# Changing a nanobody against a MoaD/ThiS family protein

The target was a MoaD/ThiS family protein from Flavobacteriales.

Target sequence: MPTKVLSFGMLSEITGSEFSVSAEDTKALESELFDRFPKLSEIKFAIAVNKKIVHEKTPLSQTDEIALMPPYSGG

Starting nanobody, numbered sequentially along the chain: EVQLVESGGGLVQAGGSLRLFCAASGFTDSGGFMAWLRQAPGKRREWVALIPGDGYEVYADSVKDRFTISRDNAKNTVSLQMNSLKPEDTAIYFCAREQSPTRLLWGQGTQVTVSS

Modelled complex:
Amino acid sequence: MPTKVLSFGMLSEITGSEFSVSAEDTKALESELFDRFPKLSEIKFAIAVNKKIVHEKTPLSQTDEIALMPPYSGG
Amino acid sequence: EVQLVESGGGLVQAGGSLRLFCAASGFTDSGGFMAWLRQAPGKRREWVALIPGDGYEVYADSVKDRFTISRDNAKNTVSLQMNSLKPEDTAIYFCAREQSPTRLLWGQGTQVTVSS
């Protein structure tokens, strides 16, 4: 079942501001994203699950909220 | 001219609280996300919290459940309530606003110092 993803900043130009994924965890999510949007593999972005940035493999369910955080430009 | 002005910083003891405010002026568009970032001495600037115009807010892991971001679209302001402050939270805090998907604007920053 699809899980909703919100993309912010420059990421939304690549993915659209809102879309769905079927991945079961954040590592599968990265694979699905890179397959569907190859330009994302060239960008350092952060994944948030349920309003919290995560750094490790995190299980996902269809009720989870996923956000892709844009790279901040240091200037 | 578009400007972002932060306020509310200061010196506080560990365990204390502060509330930061940011006023945006000169904007003709109300739709972009607003955010807080911070830069500690000798460290790179990092995301603290982000709040879209529509949708849900997001927090850095290190501040989740201690900080709360909120915005007032009518006044074009964003605030950051910071509770249970730690010395590690010592940094210059910057307000930021998305002007376009490729352009993030931010202000001069406000200093927060948390003493042990």

None of these binders was made or tested; all structures and binding outcomes are predictions.

## Round 1: E57N and E98S

The binder's Glu57, in CDR2, formed a salt bridge with target Lys51, while Glu98, in CDR3, grazed target Gly9. Basically, E57N with E98S pushed predicted binding downward, and the starting design remained the running best. No reliable pose emerged, and losing either carboxylate could have been responsible.

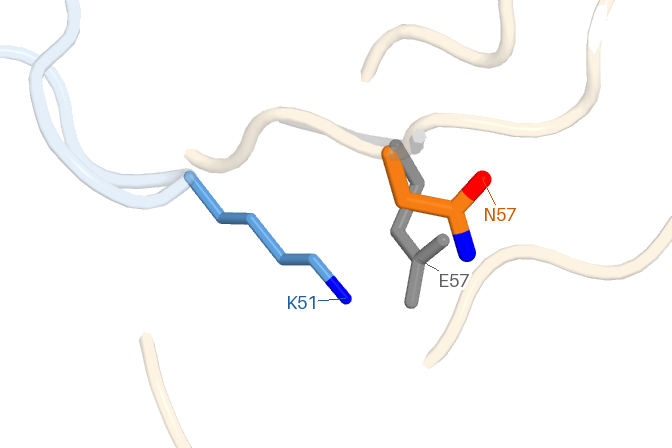
E57N beside target Lys51, with the old side chain gray, the new one orange and the target blue. Here and below, any dashes link polar atoms that lie close in one sampled model; the text counts only contacts that most of the models share.

## Round 2: L50A and P101Q

Leu50 in CDR2 lay against target Phe8 and Met69; Pro101 in CDR3 touched target Glu13 and shared a backbone hydrogen bond with target Met10. Applied together, the changes were predicted to be roughly neutral and were not kept. Ala50 made no lasting contact, and Gln101 rested on target Met10. Binder Trp47 let go of target Pro70 but, along with binder Val58, reached target Ile53, so gains may have offset losses.

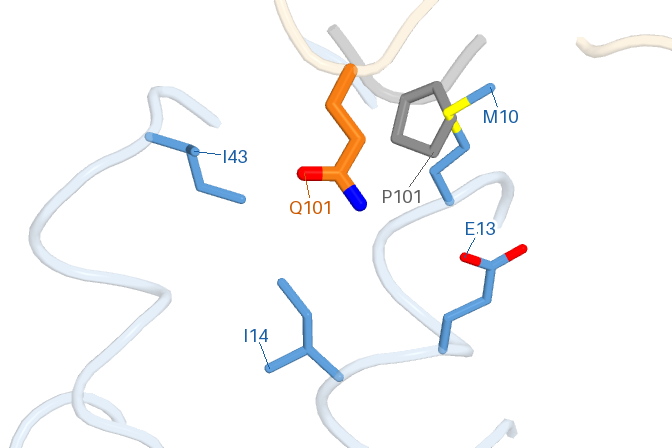
P101Q with target Met10, Glu13, Ile14 and Ile43.

## Round 3: L50Y and Y59R

L50Y enlarged the residue touching target Phe8 and Met69, while Y59R replaced a CDR2 tyrosine whose backbone hydrogen-bonded to target Lys51 and Ile53. With both introduced, the computed verdict was impairment. The binder's placement became uncertain; crowding at position 50 and an added positive charge near target lysines were both plausible causes.

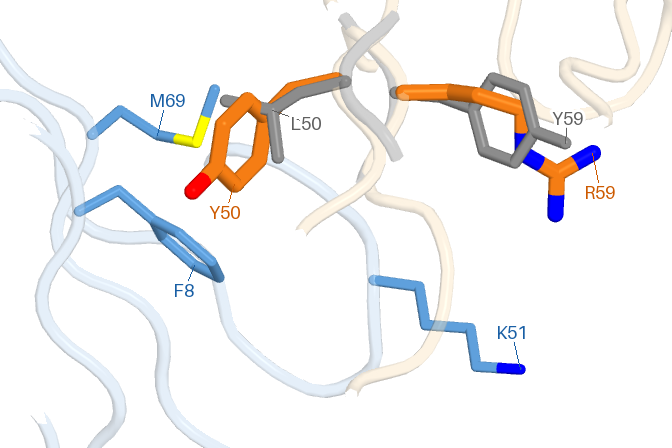
L50Y and Y59R with target Phe8, Lys51 and Met69.

## Round 4: E57I and V58T

In CDR2, Glu57 paired with target Lys51, and Val58 covered target Ala48 and Met69. Changing both drove modelled binding down. No dependable pose resulted, perhaps because one change removed a salt bridge and the other brought a hydroxyl to a hydrophobic patch.

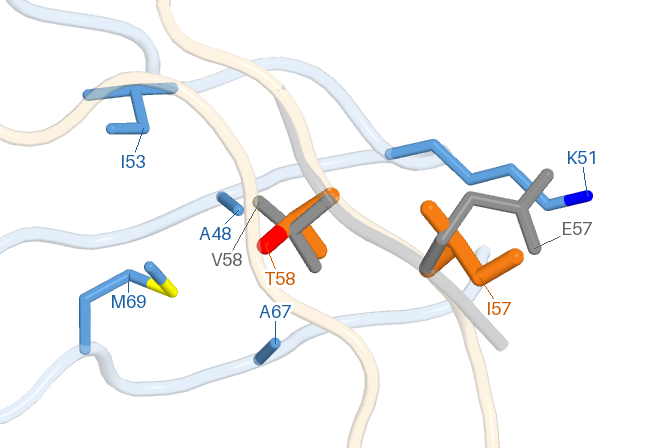
V58T and E57I with target Ala48, Lys51, Ile53, Ala67 and Met69.

## Round 5: Y59H and T102A

The binder's Tyr59 paired its backbone with target Lys51 and Ile53, while Thr102 in CDR3 only brushed target Glu13. In this binder, the pair was predicted to be detrimental. The complex was too uncertain for contacts to explain why.

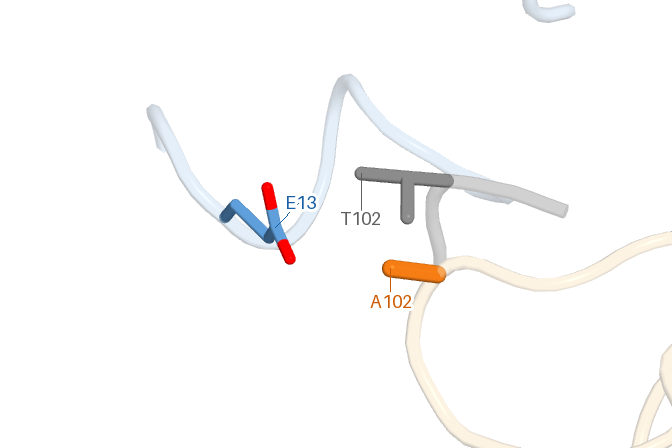
T102A beside target Glu13.

## Round 6: Y56H and V58W

Tyr56 in CDR2 touched target Leu6, Lys51, Glu65 and Ala67 and hydrogen-bonded to the backbone of target Ile66. Binder Val58 sat on target Ala48 and Met69. With both replaced, the prediction was weaker binding. No convincing pose formed; histidine may have been too polar, or tryptophan too bulky.

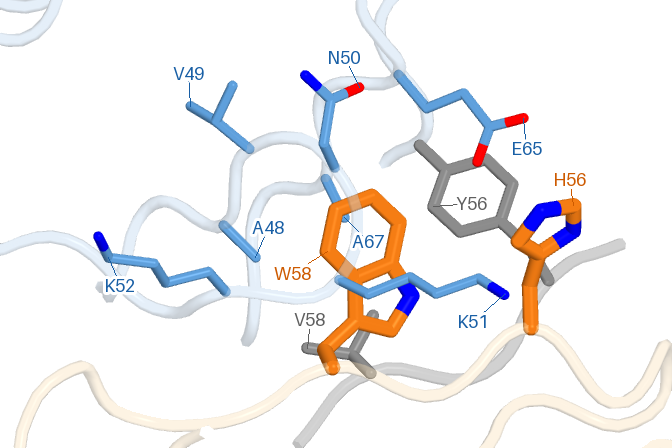
V58W and Y56H with target residues including Ala48, Lys51, Glu65 and Ala67.

## Round 7: Y56L

Y56L alone removed the ring lying across target Leu6, Lys51, Glu65 and Ala67. It sent predicted binding downward. The binder had no well-defined position, suggesting that a branched hydrophobic side chain could not stand in for a flat aromatic one.

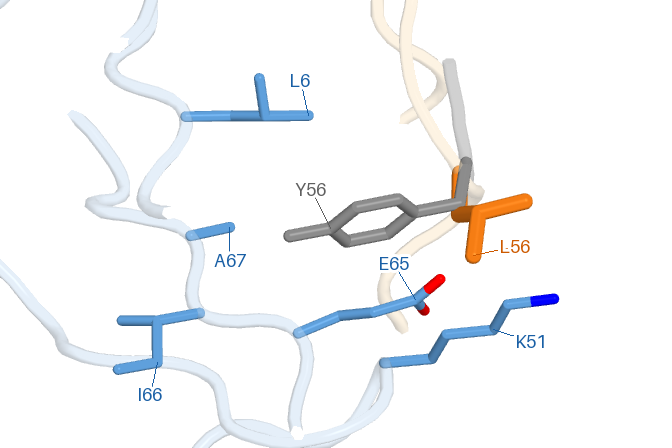
Y56L with target Leu6, Lys51, Glu65, Ile66 and Ala67.

## Round 8: Y59E

Y59E put an acid where the binder's backbone bonded to target Lys51 and Ile53. On its own, it was predicted to harm binding. No trustworthy pose remained. Although those bonds used backbone atoms, the ring may have helped hold that backbone in place.

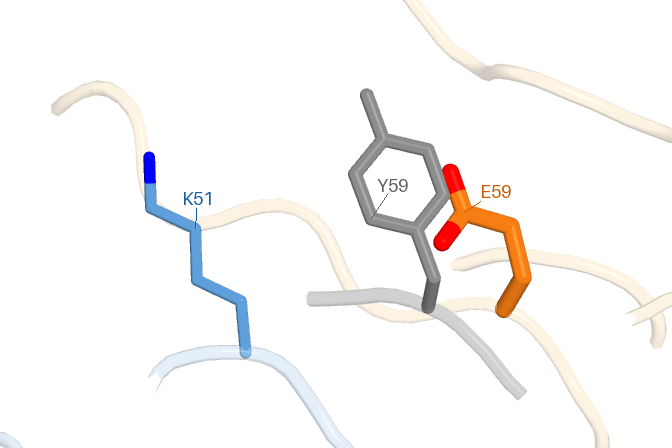
Y59E beside target Lys51.

## Round 9: G53P and Y59F

In CDR2, Gly53 had no regular target contact, while Tyr59 made the backbone bonds to target Lys51 and Ile53. With G53P and Y59F introduced, the computed verdict was improvement, giving a new running best. Phe59 kept both bonds, Pro53 stayed off the target, and binder Val58 lost target Ala48. Proline may have stiffened the loop, but neither change was isolated.

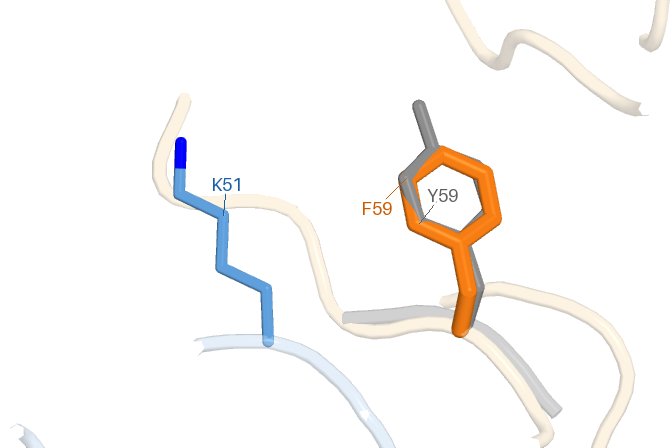
Y59F beside target Lys51.

## Round 10: P52S and Y56F

Pro52 in CDR2 rested on target Phe8. Binder Tyr56 now touched target Leu6, Lys51 and Glu65, hydrogen-bonding to the last. Applied to the running best, the changes were predicted to be beneficial, and both were kept.

Ser52 only skimmed target Phe8, but Phe56 reached it, alongside target Leu6, Glu65 and Ala67. Binder Val58 gained target Ala48 and Ile53, while binder Glu57 lost its salt bridge. Better hydrophobic packing may have outweighed the lost polar interactions.

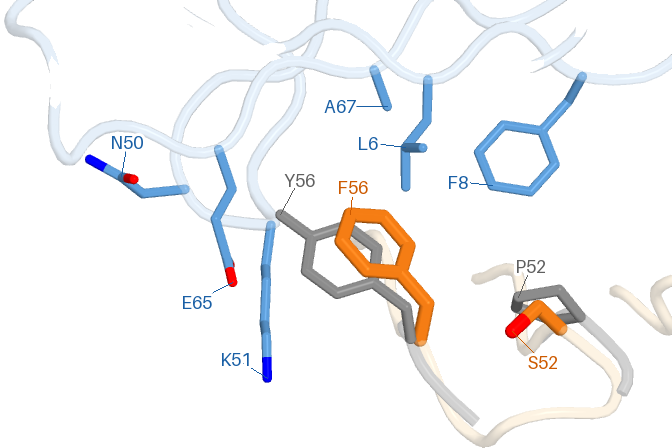
Y56F and P52S with target Leu6, Phe8, Asn50, Lys51, Glu65 and Ala67.

## Round 11: F59Y and L104F

F59Y restored tyrosine at the backbone pairing with target Lys51 and Ile53, and L104F enlarged a CDR3 leucine touching target Tyr72. Together they pushed predicted binding sharply downward. The pose became unreliable. Since earlier designs had accommodated Tyr59, crowding by Phe104 seemed the likelier cause, though unproven.

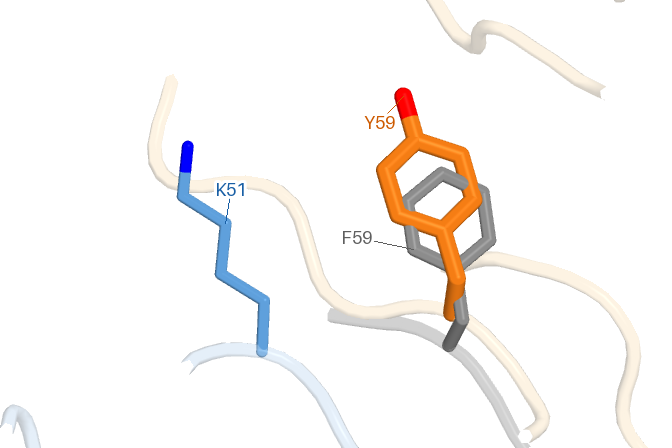
F59Y beside target Lys51.

## Round 12: V58Y and E98D

Binder Val58 nestled among target Ala48, Ile53 and Met69, and binder Glu98 now hydrogen-bonded to the backbone of target Gly9. These changes were predicted to be highly detrimental. No clear placement emerged; tyrosine may have overfilled the patch, or the shorter aspartate fallen out of reach.

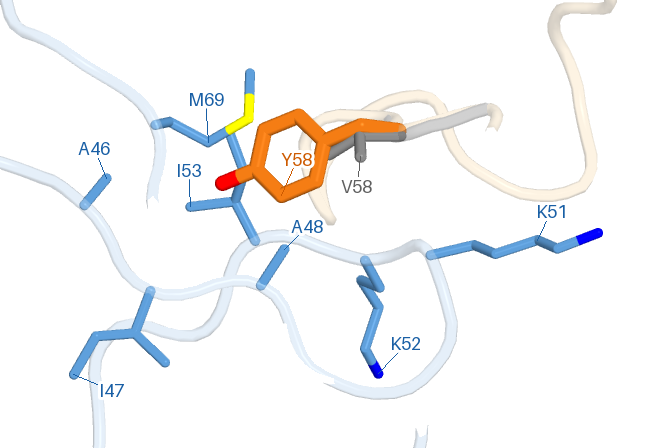
V58Y with target residues including Ala48, Ile53 and Met69.

## Round 13: G31S and Q99L

Neither Gly31 in CDR1 nor Gln99 in CDR3 consistently touched the target. With both changed, the modelled verdict was improvement, and this became the running best. Ser31 and Leu99 also stayed clear, so contacts did not explain the gain; an effect on loop shape was possible.

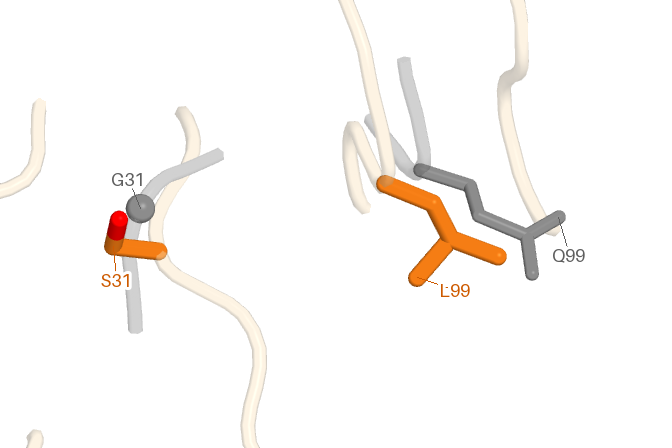
G31S and Q99L, with no target residue close enough to draw.

## Round 14: D54N

D54N removed the charge from Asp54, a CDR2 residue without a stable target contact. It drove predicted binding far down. Asn54 made no such contact either, leaving the loss unexplained, although aspartate might have supported the CDR2 turn.

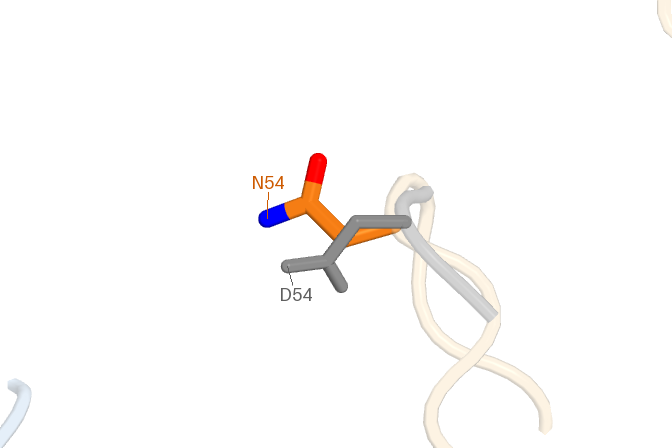
D54N, with no target residue near enough to show.

## Round 15: L50A and F59P

Binder Leu50 covered target Phe8 and Met69, and binder Phe59 paired with the target backbone at Lys51 and Ile53. Applied here, the changes were predicted to be very damaging. No credible pose survived. Proline lacks a backbone amide hydrogen and probably disrupted the pairing, while alanine may have cost packing.

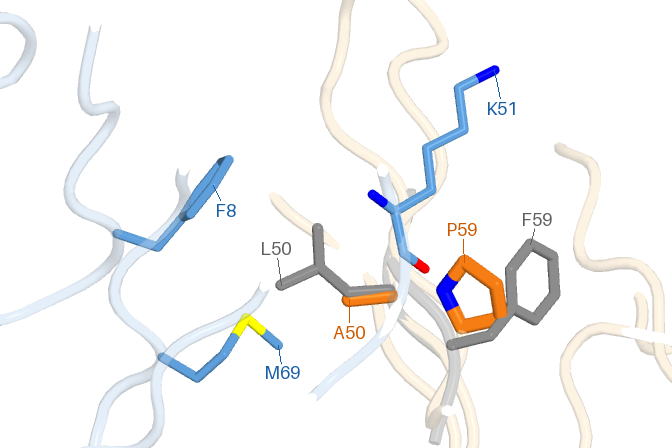
F59P and L50A with target Phe8, Lys51 and Met69.

## Round 16: F56L

The binder's Phe56 spanned target Leu6, Phe8, Glu65 and Ala67. With F56L introduced, the computed verdict was severe impairment. Leu56 retained only target Phe8, supporting the inference from round 7 that this surface called for a broad ring.

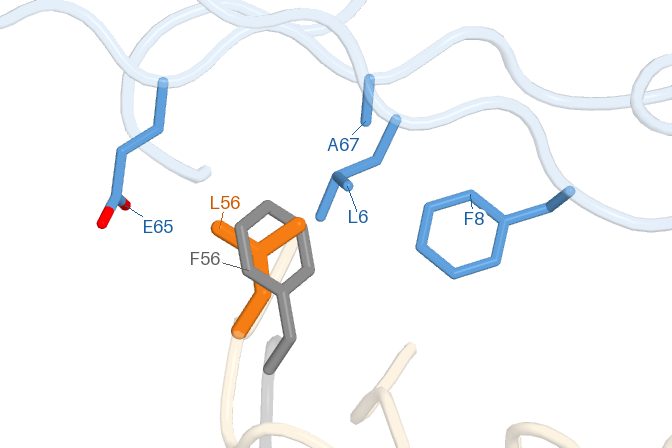
F56L with target Leu6, Phe8, Glu65 and Ala67.

## Round 17: L50A and L104M

Binder Leu50 touched target Phe8 and Met69, and binder Leu104 leaned on target Tyr72. Replacing both sent expected binding steeply downward. The pose was unresolved. Two hydrophobic contacts may have suffered at once, though L50A had been tolerated alongside P101Q in round 2.

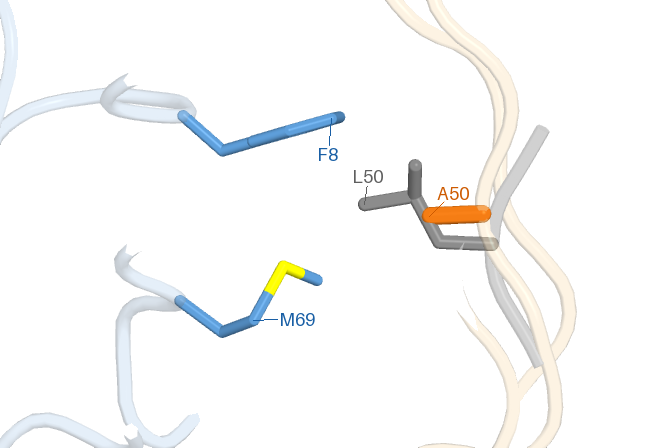
L50A with target Phe8 and Met69.

## Round 18: E98S

E98S, now alone, shortened the binder side chain that hydrogen-bonded to the backbone of target Gly9. It was predicted to be strongly detrimental. No firm pose appeared; glutamate may have mattered through that bond or by organizing CDR3.

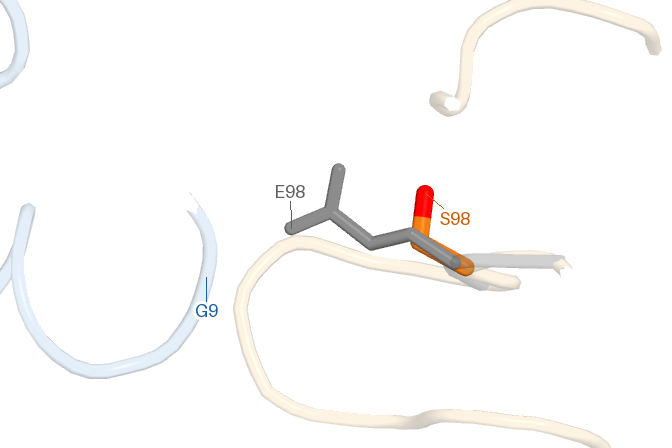
E98S beside target Gly9.

## Round 19: M34W

Met34 in CDR1 had no persistent target contact. With M34W introduced, the predicted verdict was improvement, and the change was kept. Trp34 also stayed off the target, so any benefit was presumably indirect, perhaps through packing inside the nanobody. Binder Glu98 lost its bond to target Gly9, suggesting that this bond was not its only value.

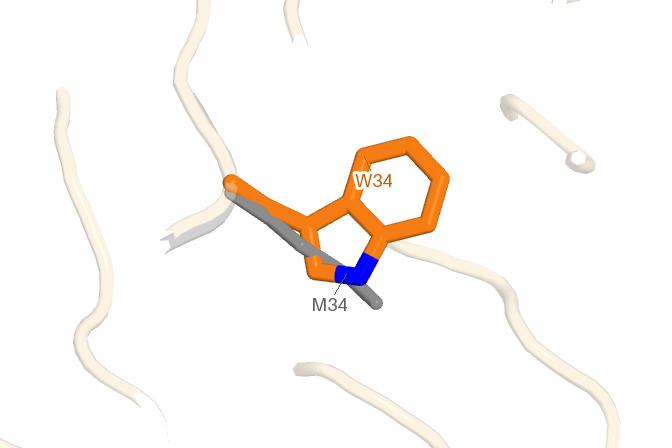
M34W, with no target residue close enough to draw.

## The overall best and what this target wants

The round 19 design was best, predicted to bind far better than the start. It carried G31S, M34W, P52S, G53P, Y56F, Y59F and Q99L.

Final sequence: EVQLVESGGGLVQAGGSLRLFCAASGFTDSSGFWAWLRQAPGKRREWVALISPDGFEVFADSVKDRFTISRDNAKNTVSLQMNSLKPEDTAIYFCARELSPTRLLWGQGTQVTVSS

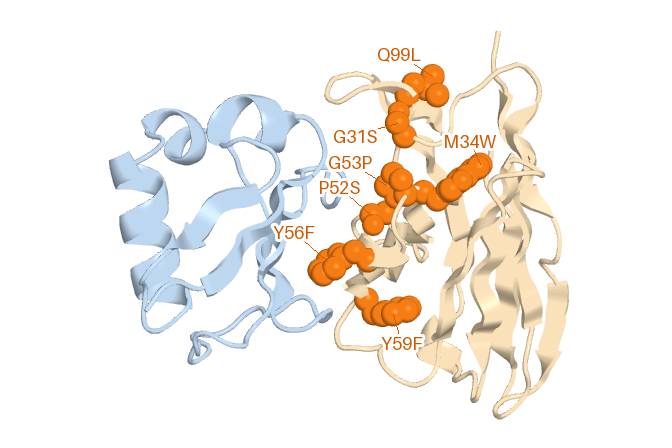
The final complex, with the target pale blue, the binder pale orange and changed side chains as orange spheres.

The predictions favored a hydrophobic CDR2 face: a phenyl ring at binder position 56 over target Leu6, Phe8 and Ala67, a compact valine at 58 against target Ala48, Ile53 and Met69, and probably leucine at 50. They also favored phenylalanine or tyrosine at 59, whose backbone paired with target Lys51 and Ile53.

In the final model, binder Phe33, Leu37, Trp47, Leu104 and Trp106 surrounded target Tyr72. Binder Arg45 and Pro101 hydrogen-bonded to the target backbone, and binder Asp61 formed a salt bridge with target Lys52. Most of these positions were never varied.

In the binder, the predictions argued against leucine at 56, charge or proline at 59, and losing the acids at 54 and 98. Less certainly, because the changes came in pairs, they disfavored larger rings at 50, 58 and 104. They also rewarded some changes away from the interface, so the residues supporting the loops deserved attention too.